# Minibinder swaps against a probable nicotinate-nucleotide adenylyltransferase

This site posed a problem of mixed chemistry: a binder had to cover nonpolar side chains while accommodating the charged residues and loop backbone around them. The target was a probable nicotinate-nucleotide adenylyltransferase from Gammaproteobacteria, and the binder was a helical protein of 64 residues. All structures and binding outcomes were computed rather than measured.

Target sequence: MRKRVGVYGGMFDPVHCGHLAVAELAVEALSLDRILLVPCKLPNHRHAASASGPQRLDMLGLACAKKPQLEASPIELEREGVSYSVDTLAQLRAADPDTDFVFVLGRDAFEGLPRWERWERLLDENLLAVVSRPGVSVSRESADLTQLKARQVASPEALFSAAAGKVILLDELQSPLSSTLVRAAIAKEGLTEDGGRERWLPSAVQAYIETHGLYKKSDNKD

Starting binder: MLTFIEFIDKMMDLLEEAAKINPEKYREMFRIFEEWLEELIEAEEEDFQELFKEYLEYFSDFLK

Predicted complex (target, then binder):
């Protein structure tokens, strides 16, 4: 009856198989109809090479092409001005009031949540799913542990029975892949034409990176 | 001789082995690997083979 849709925000610079594993975990664990992968607008970044918003969206589209429950969404990139997650979720709810949205984020992002614009409103108005590494947690030392204790539910049924303000933890053995690691590997070794990194990146994403010359070092001055 | 990518693939295999033992082994190994990965990213390419060997030996012993 009501649809269940995940919203998974991130830089996706580039998207990699670790991101796709998280998205697929959320779909399966929460019985989602689909999950939106939402590239954020670039803040001021310090890493050596960064793909543009449209390029990150293109790579997400390629990564999701054969995965019908995963969908790249341009919603934050198309918004004028600064784009905040609280506004993205409000926009999605307003556009589709018969859908139950759940905001999917990693534990590191959840621990950093108090630095986000209107983070308390984000928690109060939404359902969250936090994907964490097994057993490693620093949430016990921060205000987010208090919020977690107040809001945590143990099952998808309990989560979606609430209108808002609840959090579910999803445990997964997280791959050591990160966009930083992927960018470092490309800078050091490049990409092979026969797509030898399928464990790391979908073949179409590898081809895109190579075609657009993304993440290469131009020389050793960096 | 291992490439950087092949080394990371081997480390992913060792992390999967740690997970089969128990989550605590996985967490401990993952934490150490993340610290070493930051050092490896900054290392000179000519040092990779010695570092790869050192890391793989350490983590193989860690699983024993």

Every swap was on the binder, and each mutant was compared with the baseline, the best design up to that point.

## F4Y, F33I and E34L

This mutant had lower predicted affinity than the starting design, which remained the baseline. Originally, F4 in helix 1 lay against target L181, A185, K188 and E189. In helix 2, F33 touched target P176 and E34 formed a salt bridge with target R133. The mutant could not be placed reliably, so its contacts offered no explanation.

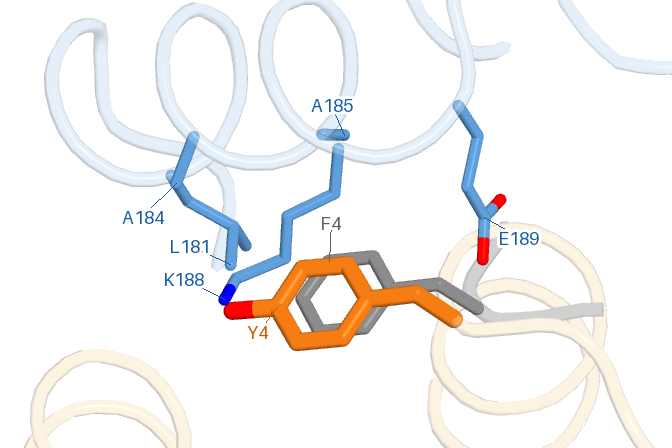
F4Y near target L181, A185, K188 and E189, with the old side chain gray, the new one orange and target residues blue. Only one of the repeated predictions is pictured each time, with dashes for its possible hydrogen bonds; only those that persist from model to model count as bonds in the text.

## D9E and F48Y

Together, these swaps tightened predicted binding and entered the baseline. In helix 1, E9 gave up the aspartate's backbone hydrogen bond with target R199, but kept a hydrogen bond to target W200 and also rested against it. In helix 3, Y48 preserved the packing on target K188 and added a hydrogen bond. Glutamate's extra reach and tyrosine's hydroxyl were both plausible contributors.

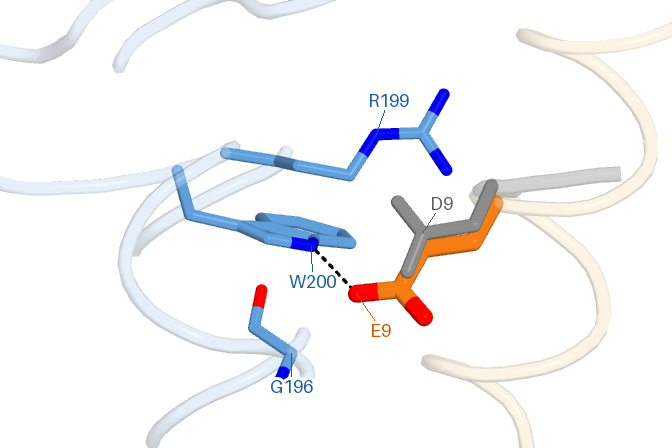
D9E beside target G196, R199 and W200.

## A43V and Y48L

This mutant was expected to lose much of its affinity and was dropped. Loop residue A43 had only grazed target K188, whereas V43 made a backbone hydrogen bond with it. L48 still touched K188 but could not supply tyrosine's hydrogen bond. The binder also shifted, and E9 lost its hold on target W200, so the damage may have extended well beyond the swapped positions.

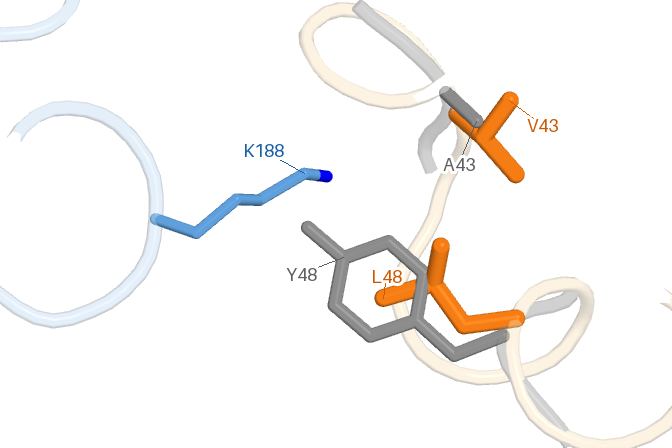
Y48L and A43V near target K188, with the old binder overlaid on the new pose.

## T3V and E9D

Predicted affinity fell sharply with this pair, and the baseline stood. Loop residue V3 packed against target E189, which T3 had scarcely reached. D9 recovered its backbone hydrogen bond with target R199 and still hydrogen-bonded to target W200, but no longer lay against it. Binder F30 also left target Q174 and S175. The result was consistent with a preference for the longer acid, though T3V could have shared the blame.

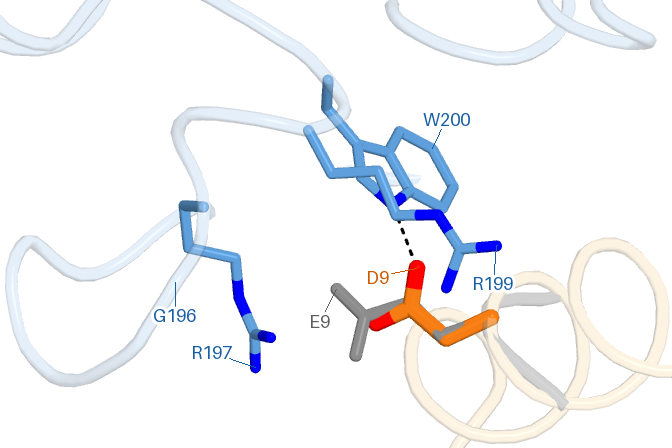
E9D among target G196, R197, R199 and W200.

## Y26F, F30M and F33L

These helix 2 swaps roughly preserved modelled binding and were not adopted. Y26 had touched target L173 and hydrogen-bonded to the target Q174 backbone; F26, lacking the hydroxyl, settled on target P134 instead. F30 had spanned target R133 and Q174 through P176, while M30 met P134 and P176. L33 kept only a glancing contact with P176. This stretch of the target seemed to accept alternative nonpolar packing.

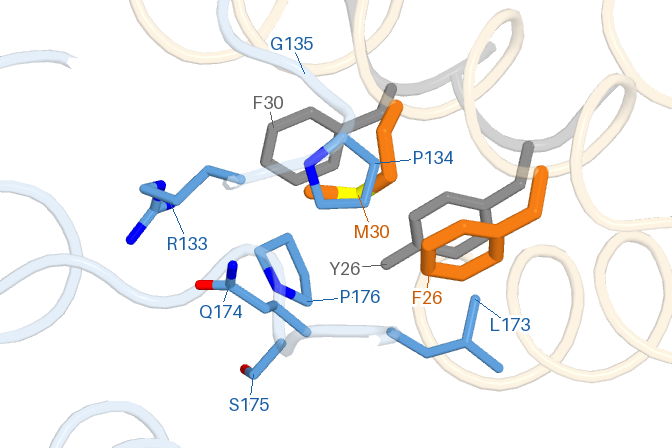
F30M and Y26F near target R133, P134 and L173 through P176.

## I5K, R27E and E34A

The mutant was predicted to lose affinity and was set aside. In helix 1, K5 gained a hydrogen bond to target T192 but lost isoleucine's packing on target A185 and E189. In helix 2, E27 gave up arginine's hydrogen bond to the target P134 backbone and formed a salt bridge with target R133, replacing the one A34 could not make. The new polar contacts apparently did not repay the losses.

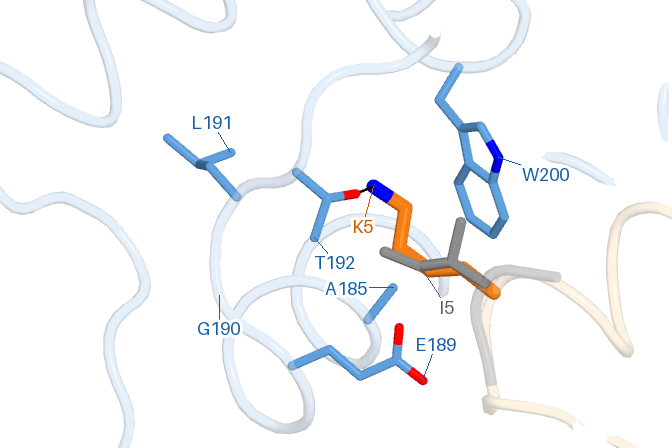
I5K near target A185, E189, T192 and W200.

## I5V and Y26S

Computed affinity about matched the baseline, which stayed unchanged. V5 kept the backbone hydrogen bond with target E189 and the packing on E189 and W200, exchanging target A185 for R197. S26 hydrogen-bonded to target Q174 but lost contact with L173, and binder L15 came off target P176. Either both swaps were mild or their effects cancelled.

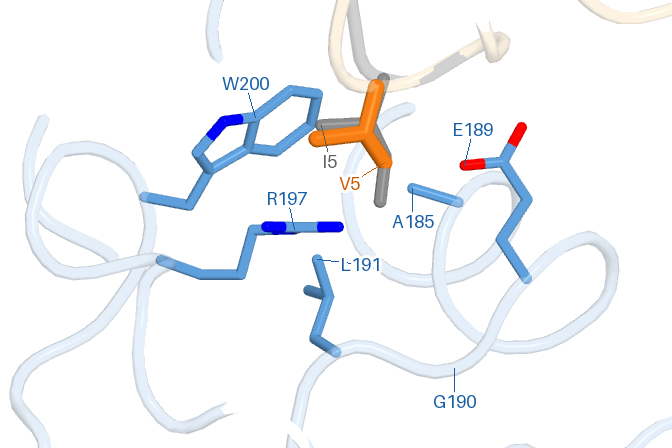
I5V beside target A185, E189, R197 and W200.

## I5V, F33Y and E34R

This combination tightened predicted binding and became the baseline. V5 again traded target A185 for R197. Y33 stayed on target P176 and added a hydrogen bond to its backbone, a natural use for a hydroxyl beside a loop. R34 lost glutamate's salt bridge with target R133 and found no stable partner in this model. The new hydrogen bond was an attractive explanation, but no mutant isolated it.

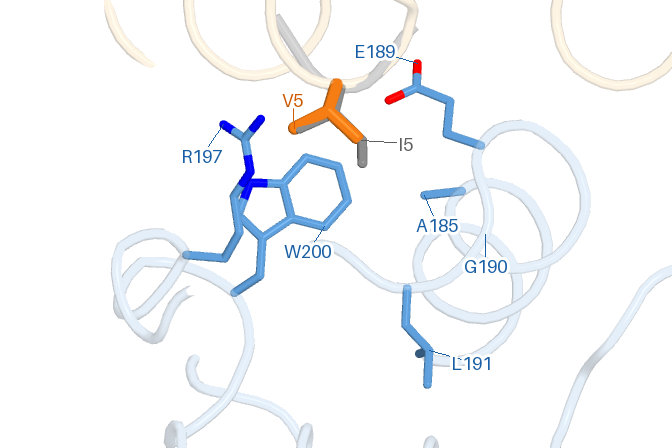
I5V with target A185, E189, R197 and W200.

## Y26W

The Y26W mutant was expected to lose affinity and was not kept. Tryptophan lay against target P134, L173 and Q174, but lacked tyrosine's hydrogen bond to the Q174 backbone. Binder R27 also stopped packing on target R133. Because F26 had been tolerated within a combined mutant, the ring's bulk may have mattered as well as the missing hydroxyl.

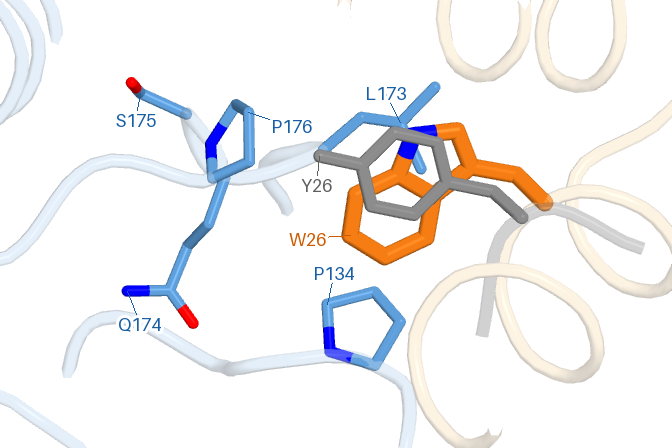
Y26W beside target P134, L173, Q174 and P176.

## E9W and M12W

Predicted affinity dropped steeply with these helix 1 swaps, and both were discarded. In this baseline, E9 had paired with target R197 and held target W200; W9 touched only target G196. M12 had spanned target P176 and R199, whereas W12 met S175 and P176. Binder D13 also lost its salt bridge with R199. The large rings probably disrupted the charge pairing along this helix.

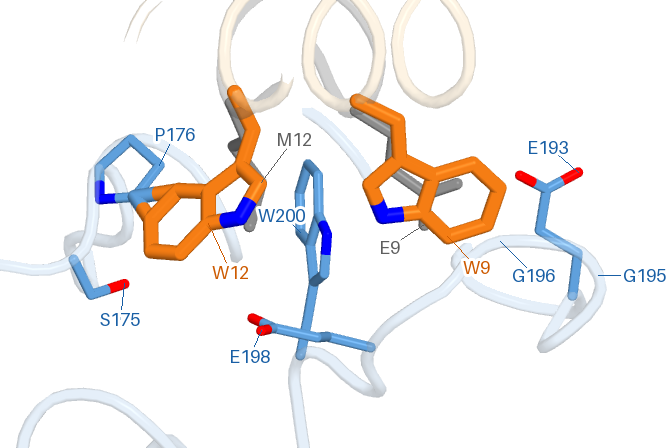
E9W and M12W near target S175, P176, G196 and W200.

## Y26S

On its own, Y26S loosened predicted binding, so tyrosine stayed. Serine again hydrogen-bonded to target Q174 without reaching L173, and binder L15 again lost target P176. A small hydroxyl side chain thus seemed an incomplete substitute for the ring. The earlier neutral result with S26 had come alongside I5V and on a different baseline.

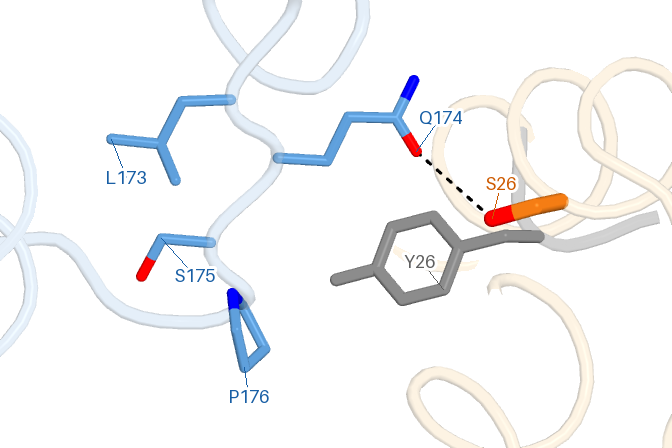
Y26S near target L173, Q174, S175 and P176.

## M12F

This mutant kept about the same computed affinity and was not adopted. F12 retained methionine's contacts with target P176 and R199 and extended to L177, L181 and W200, while binder F4 lost its packing on target E189. There was apparently room for a phenyl ring, but the wider contact brought no clear benefit.

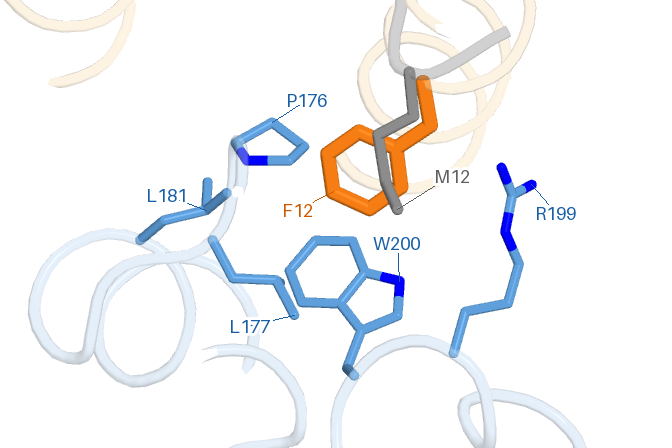
M12F among target P176, L177, L181, R199 and W200.

## L37I

Predicted affinity rose with L37I, which joined the baseline. Leucine in helix 2 had packed on target L181, yet isoleucine hardly reached it. Binder I41 took up contact with L181 instead, and F4 lost its packing on target E189. The differently branched side chain may have let the helix seat better, though the contacts did not clearly explain the gain.

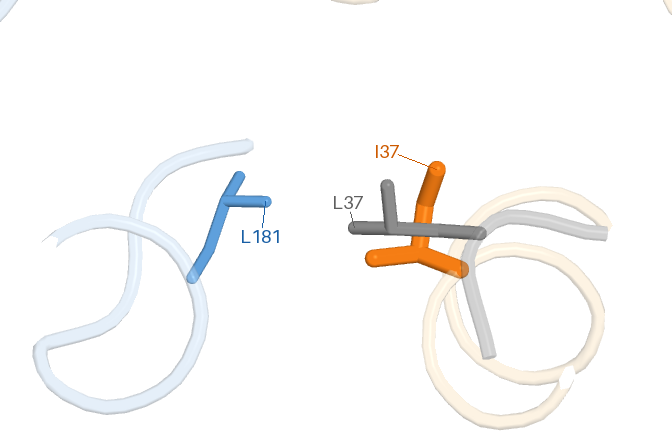
L37I beside target L181.

## M12F, A19K and R31V

These swaps greatly loosened predicted binding and were dropped. In the baseline, M12 touched target P176 and R199, A19 in helix 1 just brushed target L173, and R31 in helix 2 had no consistent partner. The mutant gave no trustworthy pose. Since M12F alone had been tolerated on the previous baseline, suspicion fell on the other swaps or on the combination.

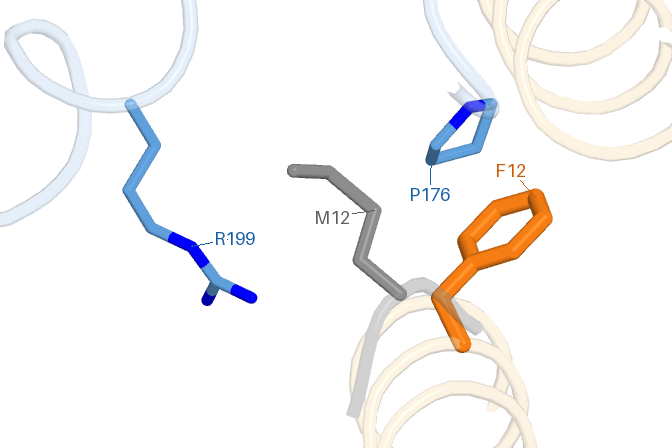
M12F near target P176 and R199, with the mutant overlaid on the earlier design's pose.

## F30M

The F30M mutant was expected to keep roughly the baseline's affinity, and phenylalanine was retained. F30 had lain on target Q174 and S175, whereas methionine moved to P176, and binder R34 gained a hydrogen bond to Q174. As in the earlier combined mutant, a flexible nonpolar chain seemed able to stand in for the ring.

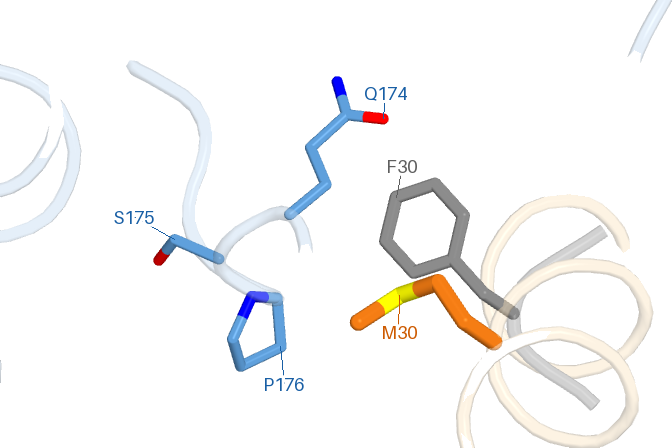
F30M beside target Q174, S175 and P176.

## The final design

The best design carried I5V, D9E, F33Y, E34R, L37I and F48Y. It was predicted to bind far better than the start, with a confidently modelled interface in which binder R34 formed a salt bridge with target D108.

Final binder: MLTFVEFIEKMMDLLEEAAKINPEKYREMFRIYREWIEELIEAEEEDYQELFKEYLEYFSDFLK

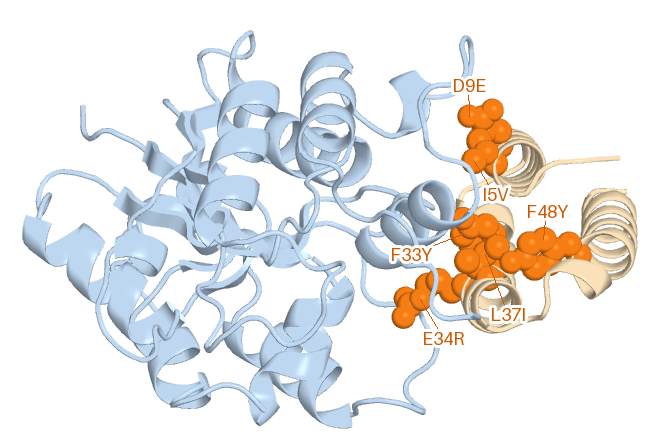
The final complex, with the target pale blue, the binder pale orange and side chains that differ from the start as orange spheres.

## What the target wanted

The predictions favored nonpolar cover over target P176, L181, A184, A185 and W200, supplied by binder F4, V5, I8, M12, L15 and I41. Isoleucine was preferred to leucine at binder position 37. Acids lined helix 1, with E9 on target W200 and D13 and E16 paired with target R199. Tyrosines at binder positions 26, 33 and 48 combined packing with hydrogen bonds to the target's Q174 backbone, P176 backbone and K188, although the last two were only introduced alongside other swaps.

Binder position 12 accepted methionine or phenylalanine, as did position 30, while serine and tryptophan were disfavored at 26. With the caveat that they came in combined mutants, the predictions also argued against lysine at 5, aspartate at 9, tryptophans at 9 and 12, and leucine at 48.